Side chain by side chain: a minibinder for a CENP-V/GFA domain

The target was a CENP-V/GFA domain-containing protein from Rhodobacterales: MFSTSQHSDAPPLTGRCYCSHTRLSASRKPDVVSYCHCNSCRRLSGAPVAAFAAFAETTLTITPAPTRANTVTEGVTRWFCPSCGAAVAAAYDYLPDQIYVPVGLWDQVESLEPTTHSHANYALSWLHQKDDMPRHTGSARTTLLGDD

The starting design was a helical minibinder of 86 residues: GKTRRERQVEGLIRLFHAEGRYEDFKAAVASRSPEKLIAFMDSFLETDAGDIGSAHAFELLEAHLNSPATWAMMRREIAAFDRELQ

Here is the predicted structure of the unmutated complex.
């Protein structure tokens, strides 16, 4: 066991939007990091798949506070950099106290490997990702329930 | 104040109502069947309204469906929302 009397909590994460106007920091690791293949994530980002890290709200600082936001889906608020338009953060009323941030904004992105795929049944057939992590769909849960 | 899980369920109810799925949710809760509620949640995730946020919220709720207190809480949140709809 190494000495802990001279150390702070885990090192902070640091990040920024495309233009560097919006800067982010997190005092703790995210609760979860996940790929999402859903249509909404593709349309939001314009990329073939998205990846998000979910942070406890109290650990996340966004400077300056983003002023450009929208709500398209009930209970979902998304914030964007007012200068470059980059998606910065999302909050879900049904996931209180958490903020979702695209993994690509973080300087430490290499340490933010997703652990799961959400909406894997929507994955584009030409997107080849080699990993063994769980892929969640309705089909998998149906199999666990024994309905098939 | 409400607990985190109560706020989660309240938020899910508003989502289901906005998407025209609230009556289906109520029926699933009334069935008292974890299997039927999970089937409802899976069917929701297969629509364009499903997203990473709802998927993660469902995983969290699913982990507590073996608790009678969770079912009682969902029924209380449904009753509260029905009163709000008037």
């Amino acid at each position: 066991m190494f000495s802990t009397s001279q150390h702070s909590d885990a090192p902070p994460l640091t990040g920024r939007c495309y233009c560097s106007h919006t800067r982010l920091s997190a005092s703790r690791k995210p609760d979860v990091v996940s790929y999402c293949h859903c249509n909404s994530c593709r349309r939001l980002s314009g990329a073939p798949v998205a990846a998000f890290a979910a942070f406890a709200e109290t650990t996340l600082t966004i400077t300056p506070a983003p002023t450009r936001a929208n709500t398209v889906t009930e209970g979902v608020t998304r914030w964007f950099c007012p200068s470059c338009g980059a998606a910065v953060a999302a909050a879900y009323d049904y996931l209180p106290d958490q903020i979702y941030v695209p993994v690509g904004l973080w300087d430490q992105v290499e340490s933010l490997e997703p652990t799961t795929h959400s909406h894997a049944n929507y994955a584009l057939s030409w997107l080849h990702q080699k990993d063994d992590m769980p892929r969640h769909t309705g089909s998998a849960r149906t199999t666990l329930l024994g309905d098939d | 104040g409400k607990t985190r899980r109560e706020r989660q369920v309240e938020g899910l109810i508003r989502l289901f109502h906005a998407e025209g799925r609230y009556e289906d949710f109520k029926a699933a809760v009334a069935s008292r069947s974890p299997e039927k509620l999970i089937a409802f949640m899976d069917s929701f995730l297969e629509t364009d309204a499903g997203d990473i946020g709802s998927a993660h919220a469902f995983e969290l709720l699913e982990a507590h469906l073996n608790s009678p207190a969770t079912w009682a809480m969902m029924r209380r949140e449904i009753a509260a929302f029905d009163r709000e709809l008037q």

The site on the target included a loop running from Asp93 to Asp97, strands bearing Ser34, Cys36, Phe52, Tyr92 and Tyr100, and neighbours such as Ser40, Arg78 and His119. All structures and binding outcomes here were computed, and none was measured. Each design added substitutions to the best binder so far, called the parent sequence, and was compared with it.

The first design was L15D+S54D+E59K. The binder's Leu15 and Ser54 had rested against the target's Tyr94, while Glu59 grazed its His136 and Arg141. The complex was predicted to be far weaker than the parent's. No reliable binding arrangement emerged. Acidic groups beside an aromatic ring may have been costly, though the substitutions could not be judged separately.

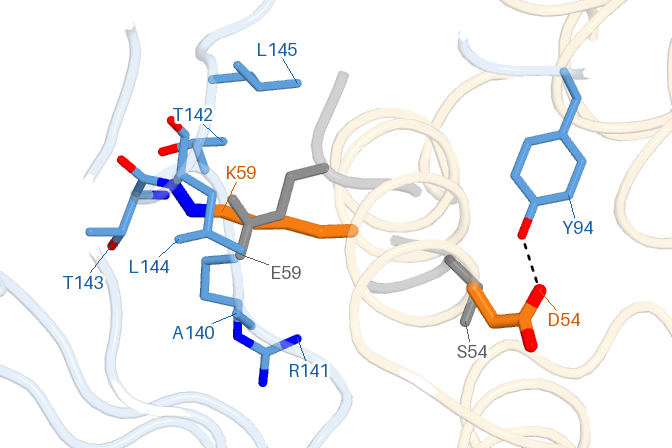
E59K and S54D near the target's Tyr94 and Arg141, with old side chains gray, new ones orange and target residues blue. Dashes in these pictures mark polar contacts in a single prediction; the text counts only contacts that most of the models share.

L15E changed only the leucine in helix 1 that lay against the target's Tyr94. It left the binder much weaker in the prediction, with no dependable placement on the target. Glutamate presumably made a poor cover for the ring and brought negative charge near the target's Glu74.

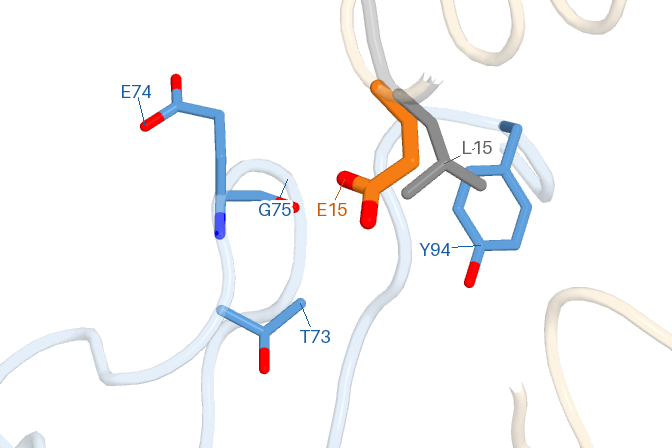
L15E with the target's Thr73, Glu74 and Tyr94.

In E35A+I52V+A55K, the binder's Glu35 had no lasting contact, Ile52 nestled against the target's Ser34, Cys36, Phe52 and Tyr100, and Ala55 skimmed its Ser118 and His119. On this prediction, binding weakened. Lys55 leaned on the target's Ser118, His119 and Gly138, but Val52 no longer reached Ser34. The shorter side chain may have underfilled that hydrophobic patch.

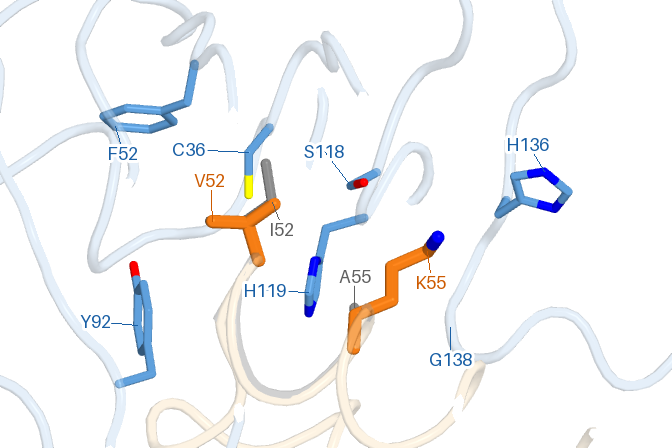
I52V and A55K with the target's Cys36, Phe52, Ser118 and His119.

R7K+R14E+E59Q replaced Arg7, which lay against the target's Pro96 and formed a salt bridge with its Asp97, along with the lightly engaged Arg14 and Glu59. Computed binding came out weaker than the parent's. Gln59 met the target's Leu144, but Lys7 lost the salt bridge and Glu14 sat near the target's Glu74 and Asp93. This acidic edge probably preferred positive partners.

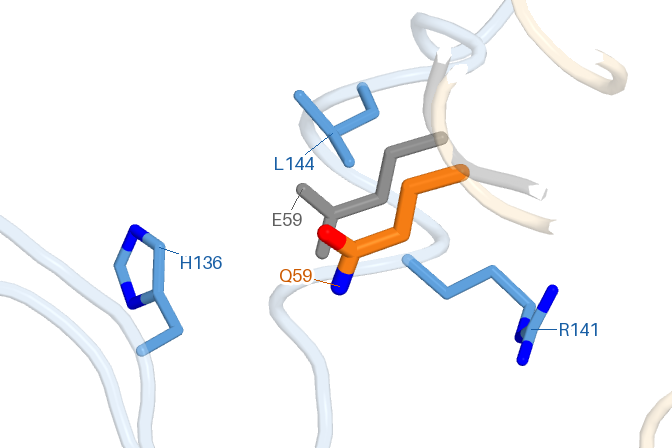
E59Q with the target's His136, Arg141 and Leu144.

D48Y altered a binder loop residue whose backbone hydrogen-bonded to the target's Ser40. The variant was predicted to bind far less tightly. Tyr48 only brushed the target's Thr73, His119 and Tyr122, the Ser40 bond disappeared, and so did the backbone bond from the binder's Leu45 to the target's His119. The large ring seemed to have displaced the loop.

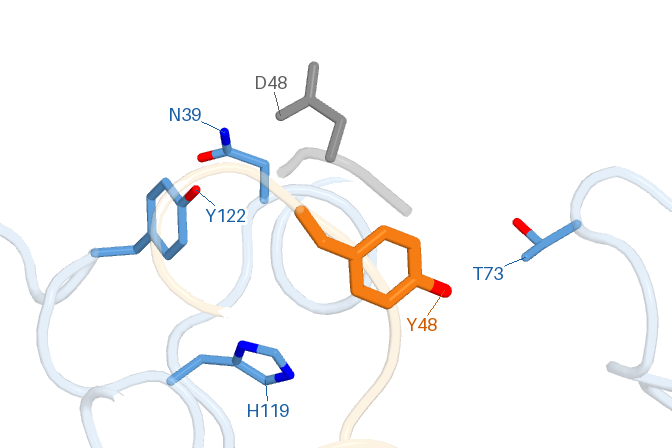
D48Y with the target's Thr73, His119 and Tyr122.

F58W enlarged a helix 4 residue that had just reached the target's Arg141. This variant was expected to bind less strongly. Trp58 found no lasting partner, and the binder's Asp48 lost its bond to the target's Ser40, suggesting that the extra bulk shifted nearby structure.

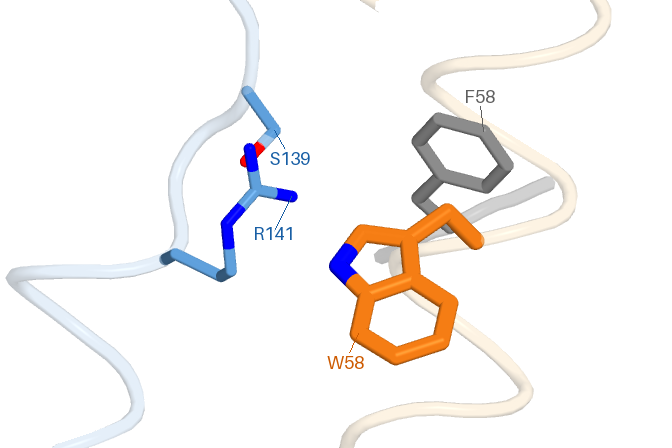
F58W with the target's Ser139 and Arg141.

Q8K+A57P changed Gln8, which rested on the target's Tyr94, and Ala57, which met both Tyr94 and Leu95. The modelled complex was far weaker than the parent's and had no trustworthy arrangement. Proline lacks the backbone hydrogen a helix needs and could have distorted helix 4, although Lys8 may also have contributed.

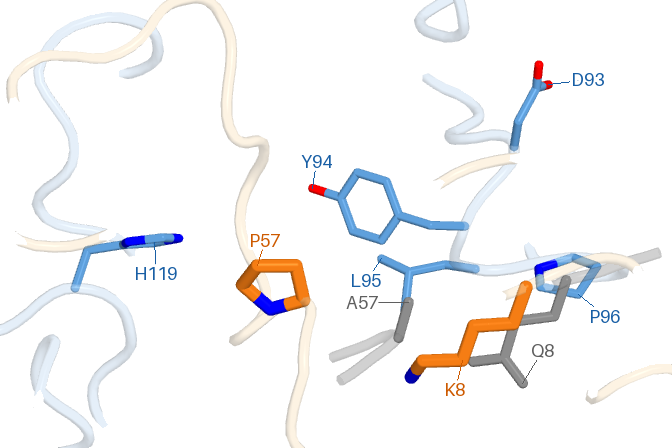
Q8K and A57P with the target's Tyr94, Leu95 and Pro96.

In R14H+G53S, the binder's Arg14 had grazed the target's Glu74, and Gly53 lay lightly against its Tyr92, Tyr94 and Leu95. The pair left a much weaker predicted binder. His14 made no lasting contact. Ser53 pressed against both tyrosines and hydrogen-bonded to Tyr94, but the binder's Gln8 and Asp51 lost their hold on that residue. Even a small side chain may have crowded the space glycine had left open.

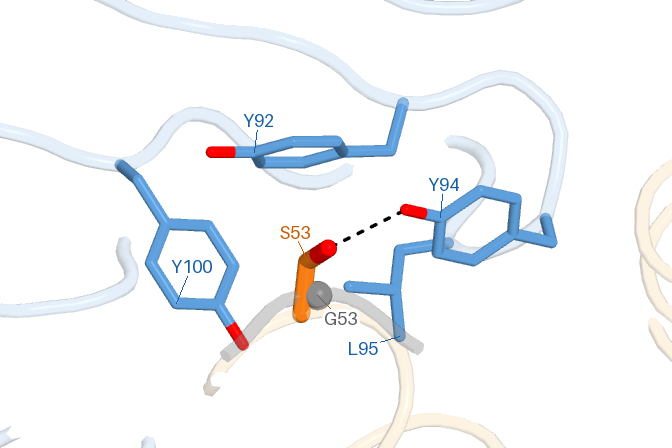
G53S with the target's Tyr92, Tyr94, Leu95 and Tyr100.

Y22L+R75E changed residues in helices 2 and 5, neither in regular contact with the target. On this prediction, binding strengthened, and the design became the parent sequence. The new residues also stayed clear of the target, so contacts did not explain the gain. An effect on the binder's own fold was possible.

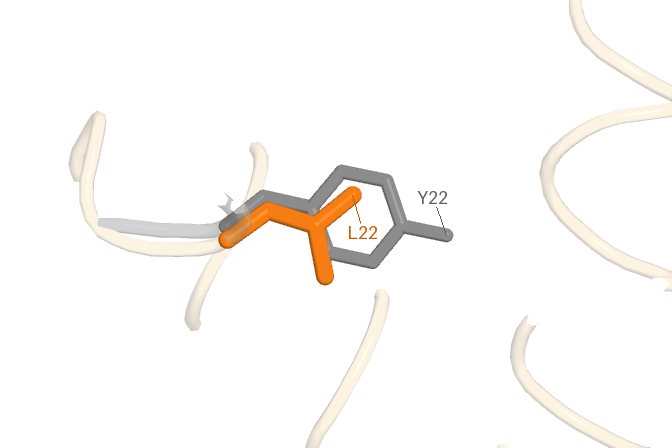
Y22L, with no target residue close enough to be drawn.

A18V added bulk to an alanine that rested against the target's Glu74. Computed binding came out weaker than the parent's. Val18 kept the same contact, leaving the loss unexplained, although valine's branched side chain generally suits helices less well.

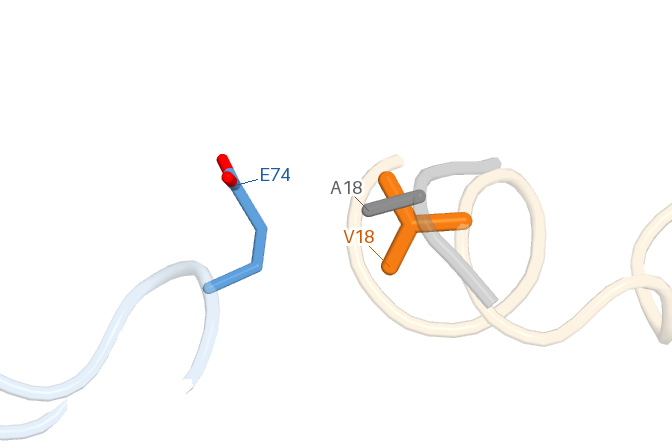
A18V with the target's Glu74.

L45Y replaced the helix 3 leucine whose backbone hydrogen-bonded to the target's His119. The variant was predicted to bind less tightly. Tyr45 lay against the target's His119 and Gly138, and the binder's Asp42 gained hydrogen bonds to its Ser139, but the backbone bond was gone. The new contacts apparently did not make up for it.

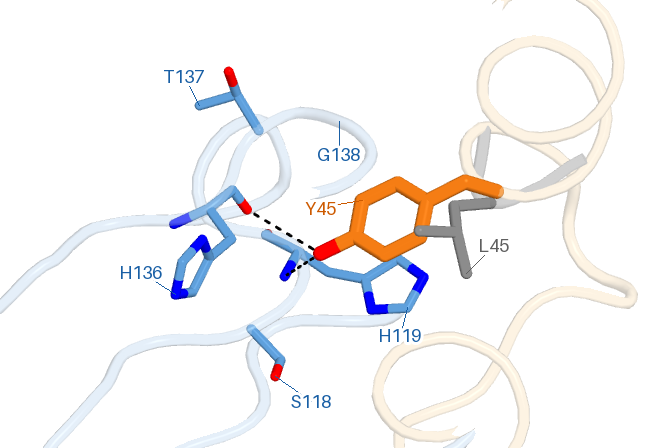
L45Y with the target's Ser118, His119 and Gly138.

D42Y+A57R put large side chains in place of Asp42, which touched the target's Gly138, and Ala57, tucked against its Tyr94 and Leu95. The variant was expected to bind far less strongly, and no convincing complex formed. Arginine was probably too long and polar for alanine's niche, though Tyr42 could have shared the blame.

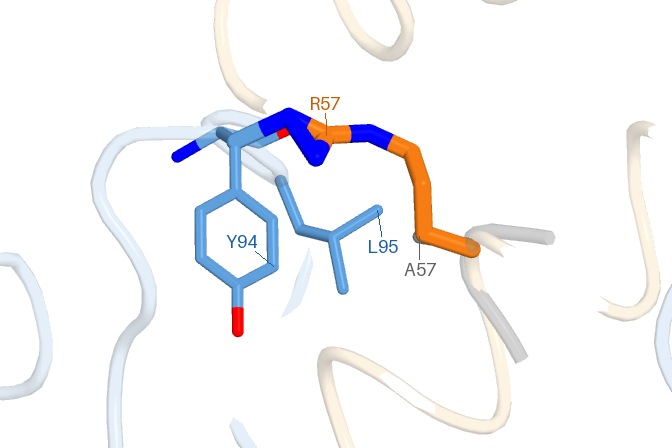
A57R with the target's Tyr94 and Leu95.

G50A added a methyl group to a loop glycine that skimmed the target's Cys38, Ser40 and His119. The modelled complex was tighter than the parent's, and the substitution was carried forward. Ala50 kept the same light contacts. Next door, the binder's Asp51 exchanged its hydrogen bond to the target's Tyr94 for one to Tyr92 and a salt bridge with Arg78. That bridge had also appeared in weaker designs, so a less flexible loop may have mattered more.

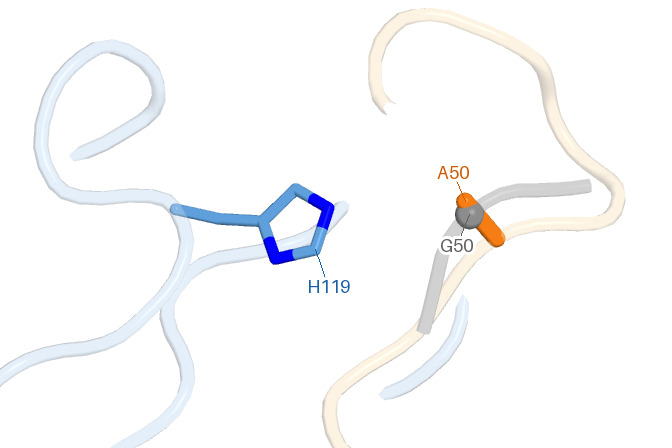
G50A with the target's His119.

In I38Y+L60A+N66R, the binder's Ile38 had by now only a glancing contact with the target's Thr142, Leu60 grazed its Leu95, and Asn66 had no regular partner. These substitutions left a stronger predicted binder, which became the parent sequence. None of the new residues held on to the target, although the binder's Arg4 settled against its Pro96. The benefit was probably indirect and could not be assigned to any one substitution.

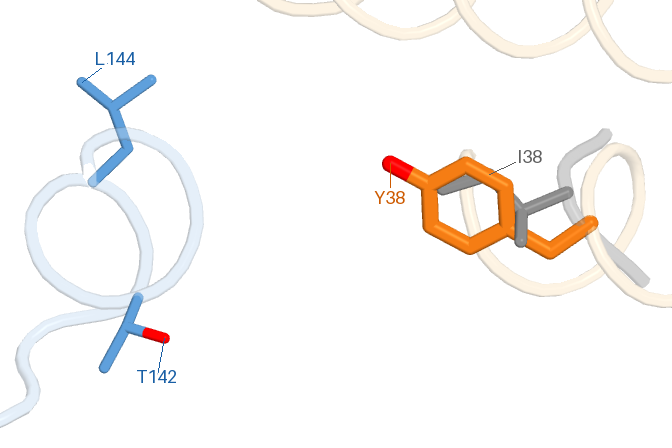
I38Y with the target's Thr142 and Leu144.

R4K+D48N made two conservative changes. The binder's Arg4 had rested on the target's Pro96 and hydrogen-bonded to its backbone and to Gln98, while Asp48 bonded through its backbone to the target's Ser40. On this prediction, binding weakened. Asn48 preserved its bond, whereas Lys4 still touched Pro96 but lost the hydrogen bonds. Arginine's broad guanidinium group was the likelier loss, although removing the charge at binder position 48 may have counted too.

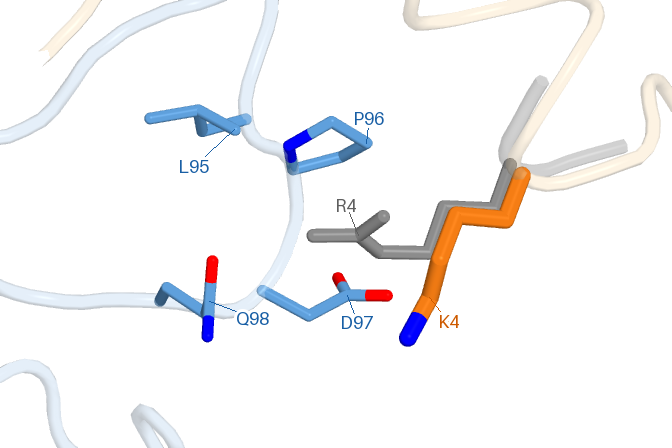
R4K with the target's Pro96, Asp97 and Gln98.

A49L enlarged a loop alanine that just reached the target's Thr73. Computed binding came out far weaker than the parent's. Leu49 found no lasting contact, and although the binder's Ala50 gained a backbone bond to the target's Ser40, its Leu45 and Asp51 lost their bonds to His119 and Tyr92. The loop seemed unable to take leucine without rearranging.

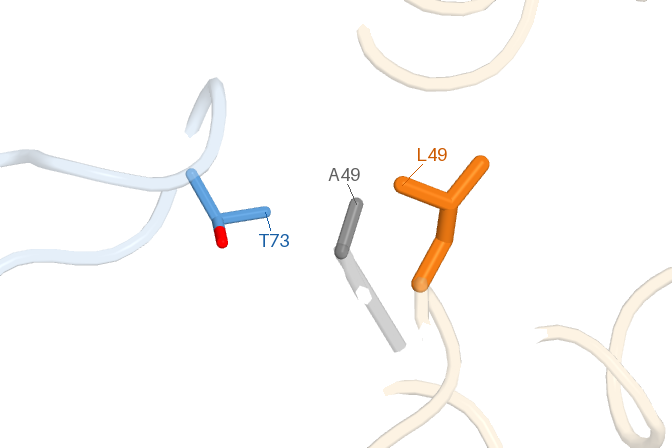
A49L with the target's Thr73.

Q8D+A55S changed the glutamine lying against the target's Tyr94 and the alanine that skimmed its Ser118 and His119. The variant was predicted to bind far less tightly. Both new residues made only faint contacts, and the binder's Arg4 and Leu45 lost their bonds to the target's Pro96 and His119. Aspartate was perhaps too short and charged to cover Tyr94, but its effect was not isolated.

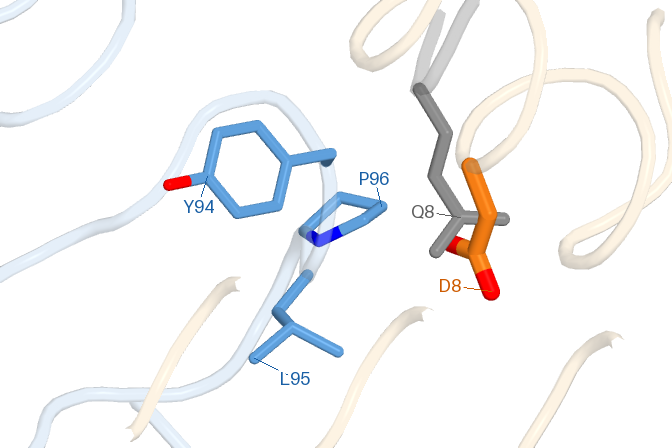
Q8D with the target's Tyr94, Leu95 and Pro96.

In Q8T+D51H+S54A, the binder's Gln8 had rested on the target's Tyr94 and Ser54 grazed it, while Asp51 engaged the target's Arg78 and Tyr92. The variant was expected to bind far less strongly. Thr8 and His51 both hydrogen-bonded to Tyr94, Ala54 still grazed it, and His51 also lay against the target's Val76 and Tyr92. Histidine could not replace the salt bridge to Arg78, which may have outweighed those additions.

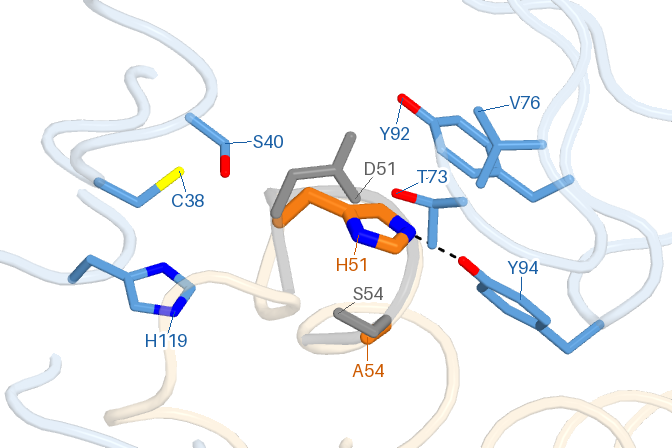
D51H and S54A with the target's Val76, Tyr92 and Tyr94.

R7Y+I52K replaced Arg7, partner to the target's Pro96 and Asp97, and Ile52, seated among its Ser34, Cys36, Cys41, Phe52 and Tyr100. The modelled complex was far weaker than the parent's, with no reliable placement. Either losing the salt bridge or burying a charge in a hydrophobic patch could have been responsible.

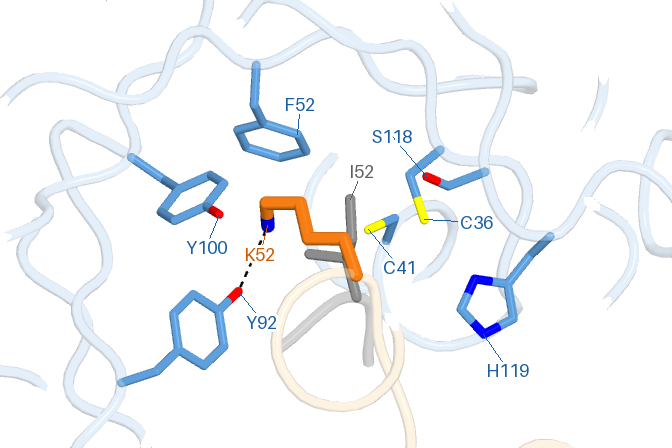
I52K with the target's Cys36, Cys41, Phe52 and Tyr100.

The best design overall combined Y22L+R75E, G50A and I38Y+L60A+N66R. It was predicted to bind far better than the starting design, through a confidently modelled interface: GKTRRERQVEGLIRLFHAEGRLEDFKAAVASRSPEKLYAFMDSFLETDAADIGSAHAFEALEAHLRSPATWAMMEREIAAFDRELQ

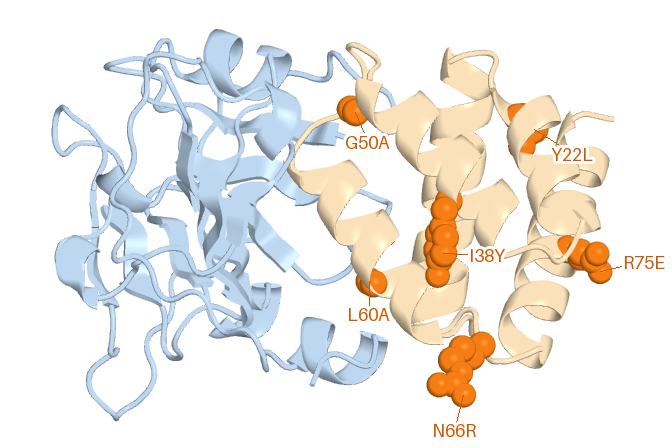
The whole final complex, target pale blue and binder pale orange, with side chains that differ from the start as orange spheres.

The predictions favored keeping the central contacts and making changes around them. The target's Tyr94 was covered by the binder's Gln8, Leu12, Leu15 and Ala57, and acidic substitutions around that ring always featured in much weaker designs. Binder position 52 seemed to need a full-sized hydrophobic side chain against the target's Cys36, Phe52 and Tyr100. Beside it, the binder's His56, never varied, hydrogen-bonded to the target's Tyr100 and Ser118.

Around that centre, the predictions favored arginine at binder positions 4 and 7, facing the target's Pro96 to Gln98, and aspartate at position 51, facing its Arg78 and Tyr92, although these were only changed alongside other residues. They also favored small residues at binder positions 18, 49, 53 and 57, and alanine over glycine at 50. The things to avoid were charge in the hydrophobic contacts, proline within helix 4, and bulk at binder positions 45, 48 and 49, where it cost backbone hydrogen bonds to the target's His119 or Ser40.